# Reshaping a nanobody against a bacterial NifU family protein

The starting design is a 118-residue nanobody modelled against helices and loops of a bacterial NifU family protein. All structures and binding outcomes here are computed predictions, with nothing measured experimentally.

Target sequence: MSASPTVLRAIDRALDRIREGLAPDGFELRVERVTDEGIVELVLQALPDACLDCLVPDQLLDAMLRQAIAPVYPALREVRLEKRLPEEGR

Starting design: QVQLVESGGGLVQPGGSLRLSCAASGFTFSKYAMTWVRQAPGKGPEWIAVIMSSFPFNRTDSTKGRFTISRDNAKNTLYLQMTSLKPEDTALYYCAKNDYRVDDFDYRGPGTQVTVSS

Predicted structure:
């Protein structure tokens, strides 16, 4: 079950600065799904040339994502981030 | 071996400003995310700002935009610009080298004390 398209777009736009900040290091960030329970499911995709060492630890990345999303999505309960990294997911 | 050395702390009056520095050595500075963390007496560590290779991200809930992280990769130096300082900002401030494979900080410095008092 998904939140409305308007909510999805608001969350996606809220991530624009983080997405733009990740891109030079070779990462893409997308919203996969927003559930009725307030779970935002995201995918972080590493491109072949990604700077893996440039990436922050999971706890900090989660804190950054929650700080960006919460203002536009007060019902936020959890951010679930799937990382697709070459040496750890392939 | 990795070394991080903070400086620029001290005693400052409310409303004042400080610029903290963190001199890094023993690793390829430009290739790692860096973080400023503070710890007040009797409290746990609190992240303040993080910077990836070129993307700064400052915490807003506790600092309300008053603190800004930056880095100079040519000088192997991390900075925290602090403005409009308040007594609740009194803490030990330290920088940390991140590693995405580690749940917490990979390495951190001994810190520099910031005391905001009249």
């Amino acid at each position: 079950m998904s939140a409305s398209p308007t909510v999805l777009r608001a969350i996606d736009r809220a991530l624009d600065r983080i997405r733009e900040g990740l891109a030079p290091d070779g990462f893409e960030l997308r919203v996969e799904r927003v559930t009725d329970e307030g779970i935002v499911e995201l995918v972080l995709q590493a491109l072949p040339d990604a700077c893996l060492d440039c990436l922050v630890p999971d706890q900090l990345l989660d804190a950054m994502l929650r700080q960006a999303i919460a203002p536009v999505y007060p019902a936020l309960r959890e951010v679930r981030l799937e990382k697709r990294l070459p040496e750890e997911g392939r | 071996q990795v070394q991080l050395v903070e400086s620029g702390g001290g005693l400052v009056q409310p409303g004042g400003s400080l610029r903290l520095s963190c001199a890094a050595s023993g690793f390829t500075f430009s290739k790692y995310a860096m973080t400023w963390v503070r710890q007040a007496p009797g409290k746990g560590p609190e992240w303040i700002a993080v910077i990836m290779s070129s993307f700064p991200f400052n915490r807003t809930d506790s600092t309300k935009g008053r603190f800004t992280i930056s880095r100079d990769n040519a000088k192997n130096t991390l900075y925290l610009q602090m403005t409009s300082l308040k007594p609740e900002d009194t803490a030990l401030y330290y920088c940390a080298k991140n590693d995405y494979r580690v749940d917490d900080f990979d390495y951190r410095g001994p810190g520099t004390q910031v005391t905001v008092s009249s």

Numbering runs sequentially along each chain, not by an antibody scheme. The binder's CDR2 loop lies against the target's helical residues Arg17, Ile18, Gly21, Met64 and Gln67. CDR1 and CDR3 meet the target loop from Leu52 to Pro57, while framework Trp47 rests on target Leu60. Each step applies one or more swaps to the incumbent, the best design so far.

## F57R

Binder Phe57, which lies against target Ile18, Met64 and Gln67, becomes arginine. The predicted interface is far less stable. No reliable pose emerges, possibly because this largely nonpolar patch accommodates a charge poorly.

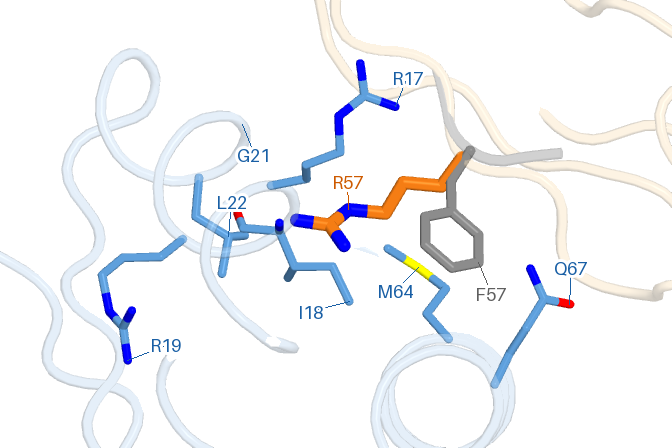
F57R overlaid on the earlier pose, with the old side chain gray, the new one orange, and target residues including Ile18, Met64 and Gln67 blue. The close-ups each come from a single predicted structure, whose polar contacts are dashed; the text goes by what most predictions agree on, which may be fewer bonds.

## F55W

Tryptophan replaces binder Phe55, which covers target Arg17, Ile18 and Gly21. Predicted binding weakens. The new ring keeps those partners and adds target Met64, but binder Val50 loses target Val56, suggesting that the bulk disturbs nearby packing.

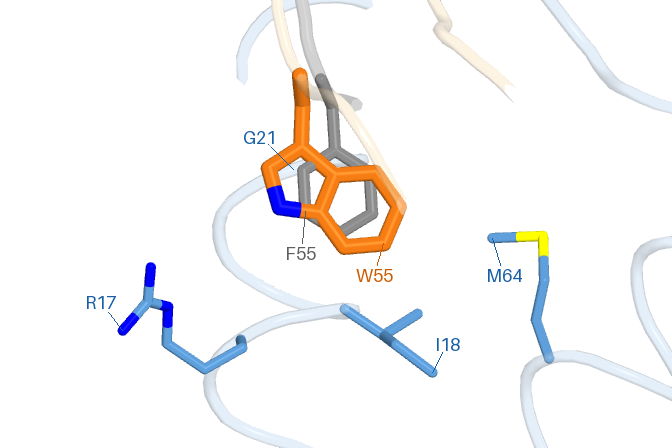
F55W beside target Arg17, Ile18, Gly21 and Met64.

## N98G + Y100I

This step changes binder Asn98, which touches target Pro57, and binder Tyr100, which meets target Leu52, Leu55 and Leu85. The pair is predicted to disfavor complex formation. Neither replacement makes substantial contact, and binder Arg101 loses its salt bridge to target Asp53. Either swap could be responsible.

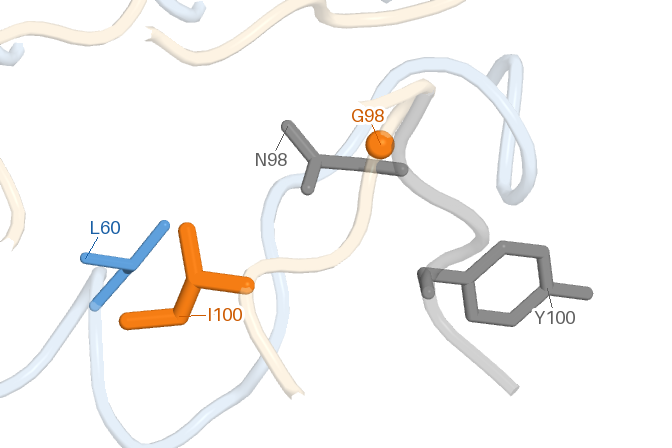
N98G + Y100I with target Leu60, the old binder overlaid on the new pose.

## D99V

Binder Asp99, which only grazes target Pro57, becomes valine. The variant is expected to associate less readily than the incumbent. Valine merely skims the target loop, and despite gains elsewhere, binder CDR2 loses contacts with target Ile18, Leu22 and Val56, so the cost may be indirect.

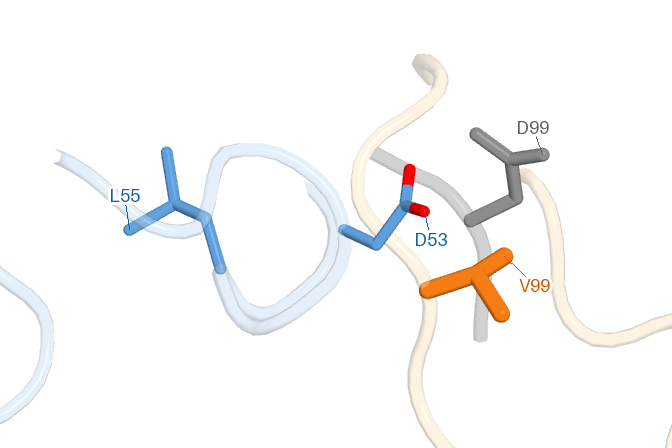
D99V near target Asp53 and Leu55.

## Y32H + V102D

Binder Tyr32 rests on target Asp53, and binder Val102 brushes target Pro57. After both swaps the modelled interface is more stable, and this variant becomes the incumbent. The replacements keep the same contacts, while binder Ala33 gains a backbone hydrogen bond to target Asp53 and packing against target Cys54. That closer fit may outweigh binder Arg101's lost salt bridge, though neither swap can be credited alone.

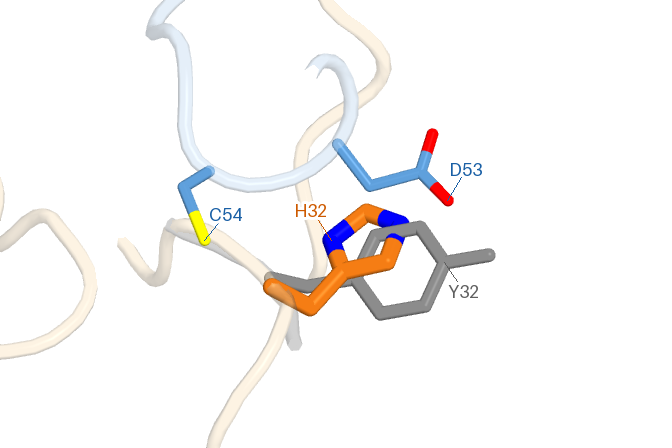
Y32H with target Asp53 and Cys54.

## P56S

Serine replaces binder Pro56, which lightly touches target Arg17. Computed binding weakens. Serine finds no lasting partner, but with so little contact to lose, proline's value may lie in shaping the loop between binder Phe55 and Phe57.

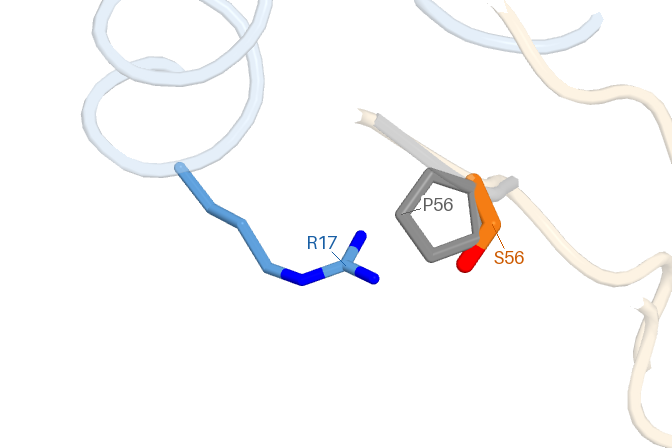
P56S near target Arg17.

## R101Q

Binder Arg101, now only skimming target Asp53, becomes glutamine. In the model, complex formation seems unaffected, and the incumbent stays. Glutamine just reaches target Arg90, consistent with a peripheral position.

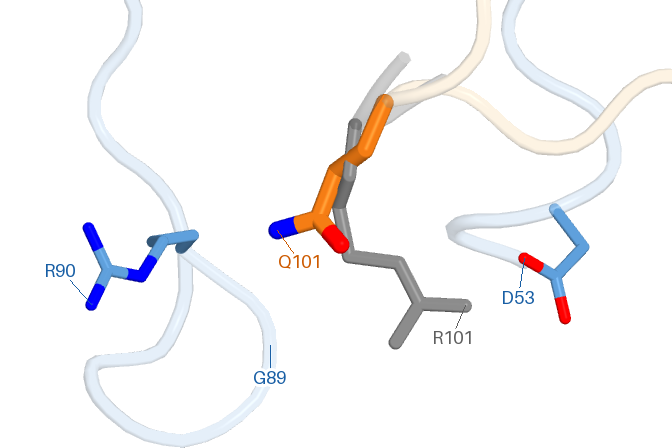
R101Q with target Asp53, Gly89 and Arg90.

## F55A

Alanine replaces binder Phe55, currently against target Arg17, Ile18, Gly21 and Met64. The variant is predicted to associate far less readily. Alanine only grazes target Gly21, and backbone hydrogen bonds to target Asp25 and Asp53 disappear elsewhere. Together with F55W, this suggests a surface sized for phenylalanine.

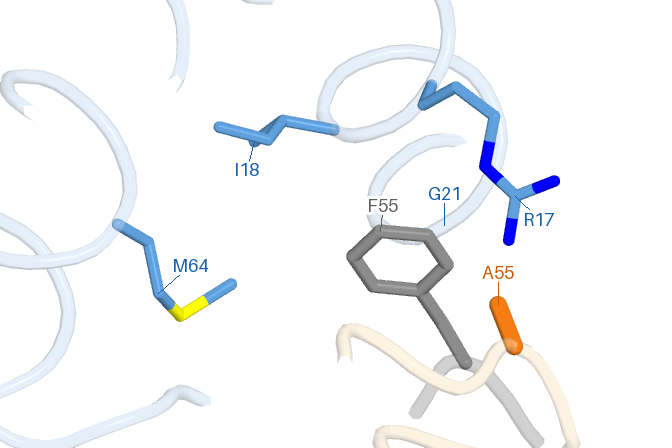
F55A opposite target Arg17, Ile18, Gly21 and Met64.

## F57L + R101K

Binder Phe57 contacts target Met64 and Gln67, while binder Arg101 brushes target Asp53. After these swaps the predicted interface is less stable. Leucine keeps only target Met64, and lysine has no steady partner. Since R101Q is tolerated, the missing ring is the likelier cause, although this step does not isolate it.

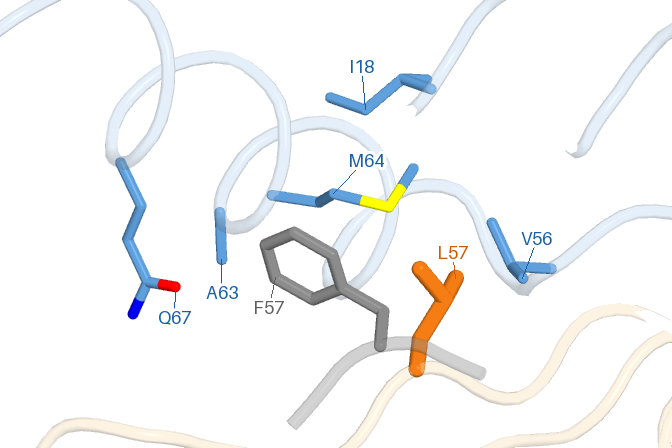
F57L among target Ile18, Val56, Met64 and Gln67.

## P56W

Binder Pro56, at the edge of target Arg17, becomes tryptophan. Modelled binding weakens. A backbone hydrogen bond to that arginine appears, but binder Ser53 loses its own to target Asp25. As with serine, removing proline's constraint may unsettle CDR2.

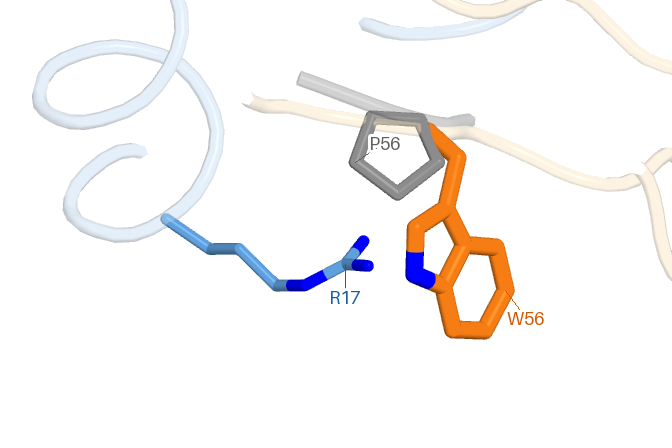
P56W beside target Arg17.

## D103A

Alanine replaces binder Asp103, which hydrogen-bonds to the backbone of target Asp58 and Gln59. Predicted complex formation is essentially unchanged, so the incumbent remains. Alanine only brushes target Pro57 and Gln59, implying that those bonds bring little net benefit.

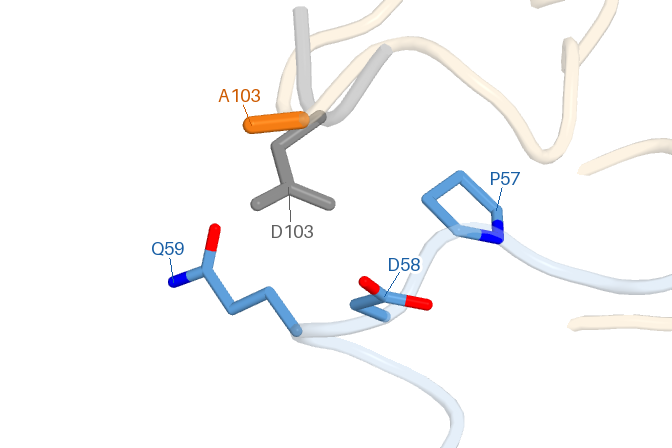
D103A with target Pro57, Asp58 and Gln59.

## R59I

Binder Arg59, in marginal contact with target Gln67, becomes isoleucine. The variant is predicted to associate more readily and becomes the incumbent. Isoleucine settles against target Met64 and makes a backbone hydrogen bond to target Gln67. A compact nonpolar side chain probably suits this helix face better than a long charged one.

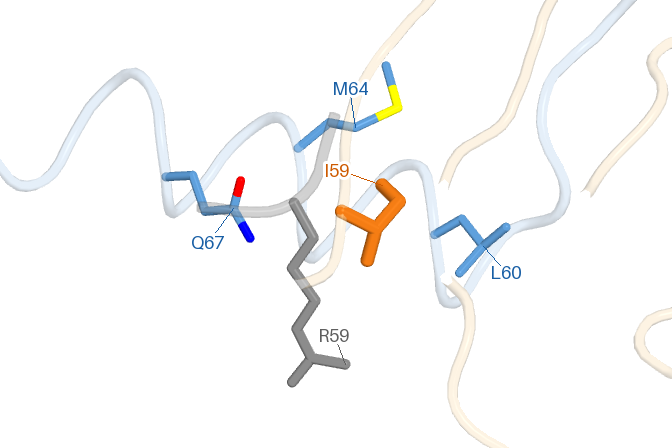
R59I beside target Leu60, Met64 and Gln67.

## A33V + S53R

Binder Ala33 bonds to the backbone of target Asp53 and touches target Cys54, while binder Ser53 hydrogen-bonds to target Asp25. With both enlarged, the computed interface is far less stable. Valine shifts to target Val56 and Pro57, and arginine forms a salt bridge with target Asp25. The original hydrogen bonds vanish, suggesting that one or both positions need a small residue.

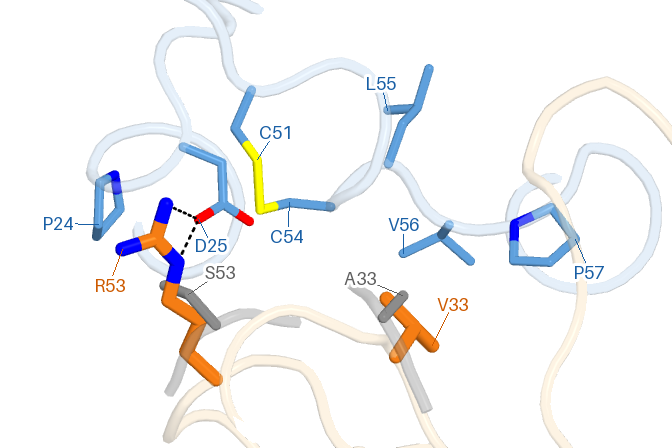
A33V + S53R with target Asp25, Cys54, Val56 and Pro57.

## H32K + V50W

This step replaces binder His32, against target Asp53, and binder Val50, against target Val56 and Leu60. Predicted binding weakens sharply. Lysine gains a salt bridge to target Asp53 and tryptophan adds target Pro57, but binder Phe57, Ile59 and Asn98 each lose a contact. The large ring may wedge the surfaces apart, though lysine could contribute.

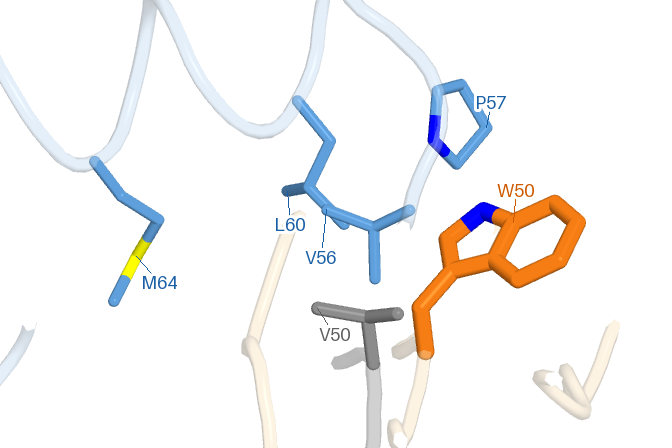
V50W among target Val56, Pro57, Leu60 and Met64.

## K31Y + M52R

Binder Lys31 touches target Cys51, and binder Met52 nestles among target Leu22, Asp25, Phe27 and Val56. Swapping both is predicted to strongly disfavor complex formation. The variant has no dependable pose to interpret. Placing arginine in methionine's mostly hydrophobic site is a plausible cause, but its effect cannot be separated from tyrosine's.

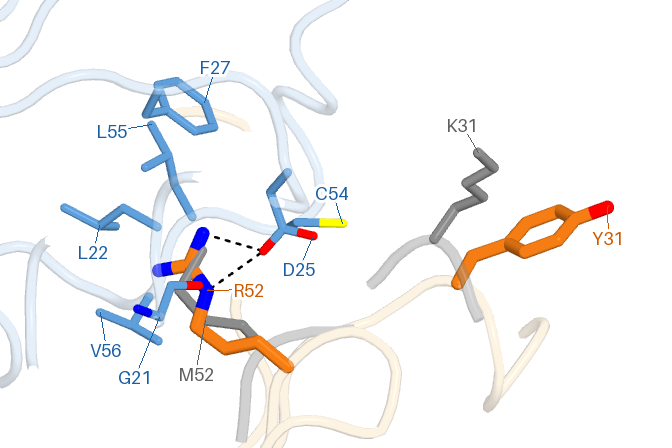
K31Y + M52R with target Leu22, Asp25, Phe27 and Val56.

## N58S + N98Y

Binder Asn58 grazes target Gln67, while binder Asn98 touches target Pro57 and bonds to the backbone of target Asp53 and Leu55. The double variant is expected to associate about as readily as the incumbent, which is retained. Serine stays marginal, and tyrosine spreads over target Asp53 and Leu55 through Pro57, perhaps trading hydrogen bonds for comparable packing.

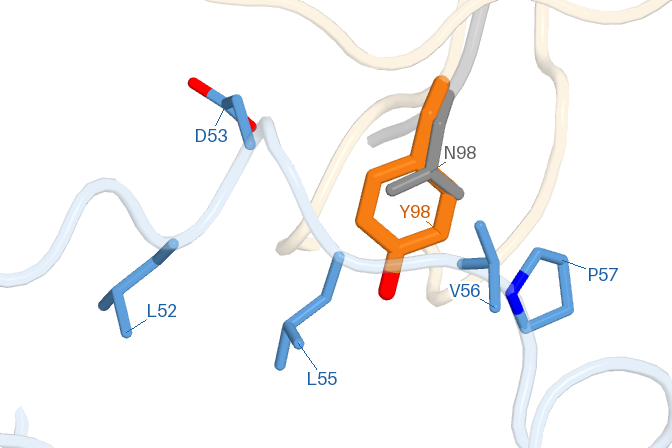
N98Y along target Asp53, Leu55, Val56 and Pro57.

## H32M + S53K

Binder His32 lies on target Asp53, and binder Ser53 hydrogen-bonds to target Asp25. After these swaps the modelled interface is far less stable. Both replacements touch the same partners, but the hydrogen bonds to target Asp25 disappear, as does binder Ala33's backbone bond. The parallel with S53R points to serine's importance, although it is never changed alone.

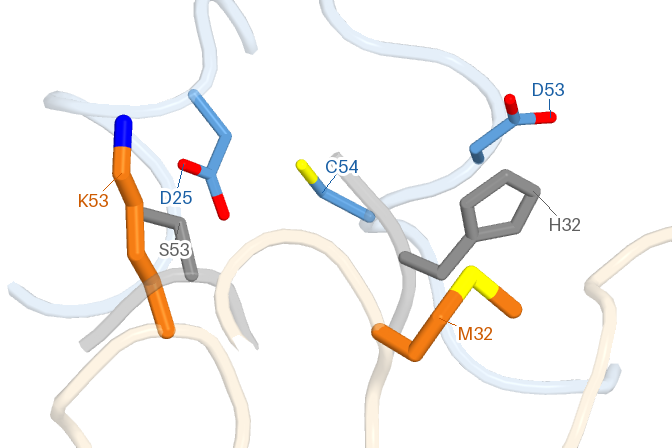
H32M + S53K near target Asp25, Asp53 and Cys54.

## Y100N

Asparagine replaces binder Tyr100, which rests on target Leu52 and Leu85 and hydrogen-bonds to target Asp53 and Glu88. Predicted binding improves, making this the incumbent. Asparagine bonds to the backbone of target Leu52 and Leu55, while binder Phe55 and Phe57 gain packing. The short amide may let the binder seat more closely.

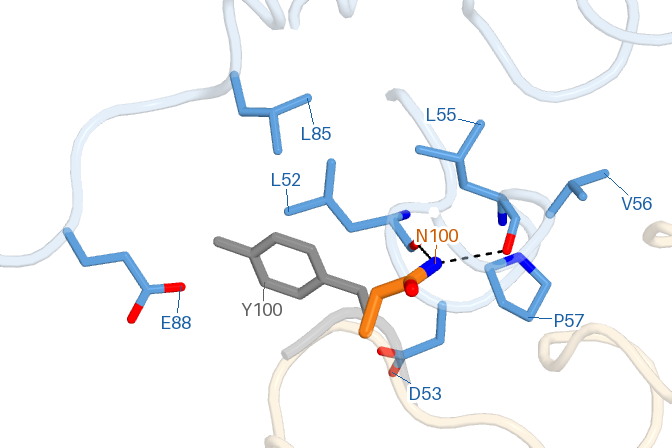
Y100N with target Leu52, Leu55, Leu85 and Glu88.

## N98L

Binder Asn98, lying against target Pro57, becomes leucine. The swap is predicted to disfavor complex formation. Leucine keeps that contact, but binder Met52, Phe55 and Phe57 each lose one. The local contacts do not explain this distant loosening.

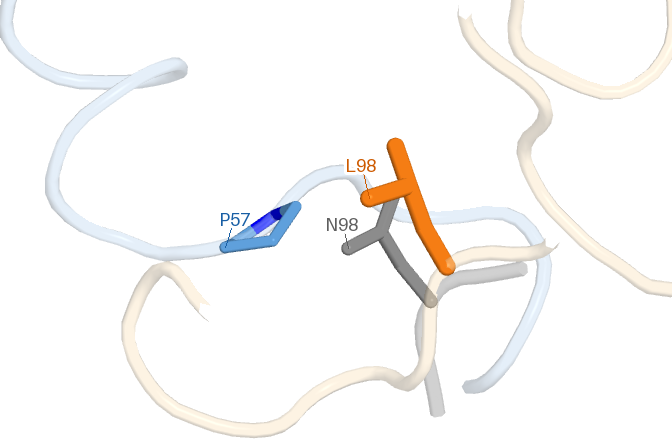
N98L beside target Pro57.

## The resulting design

The best design overall carries Y32H + R59I + Y100N + V102D. It has a confidently modelled interface and is predicted to bind far better than the starting design.

Final sequence: QVQLVESGGGLVQPGGSLRLSCAASGFTFSKHAMTWVRQAPGKGPEWIAVIMSSFPFNITDSTKGRFTISRDNAKNTLYLQMTSLKPEDTALYYCAKNDNRDDDFDYRGPGTQVTVSS

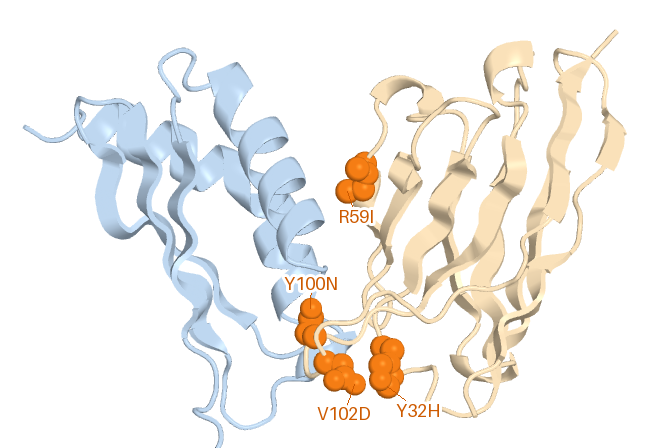
The whole final complex, with the target pale blue, the binder pale orange and side chains that differ from the start as orange spheres.

## What this target wants

The predictions favor a hydrophobic CDR2 with carefully sized side chains. Binder Phe55 covers the target helix around Arg17 and Gly21, where neither alanine nor tryptophan serves as well. Binder Phe57 and Ile59 cover the patch around target Ile18, Leu60 and Met64, and binder Pro56 probably maintains the loop's shape. Binder Val50 and Met52 fill the adjoining nonpolar surface, though their importance is inferred from paired swaps.

Around this core, the predictions favor short residues making close hydrogen bonds: binder Ser53 with target Asp25, and binder Ala33 and Asn100 with the backbone of the target loop from Leu52 to Leu55. Binder His32 and Asp102 are supported only as a pair. Binder positions 101 and 103 tolerate glutamine and alanine, respectively, whereas leucine at 98 and valine at 99 are disfavored.

The models argue against positive charge in the hydrophobic core and against extra bulk at binder positions 33, 50 and 53. A new salt bridge or an added contact does not appear to compensate for disturbing the fit around it.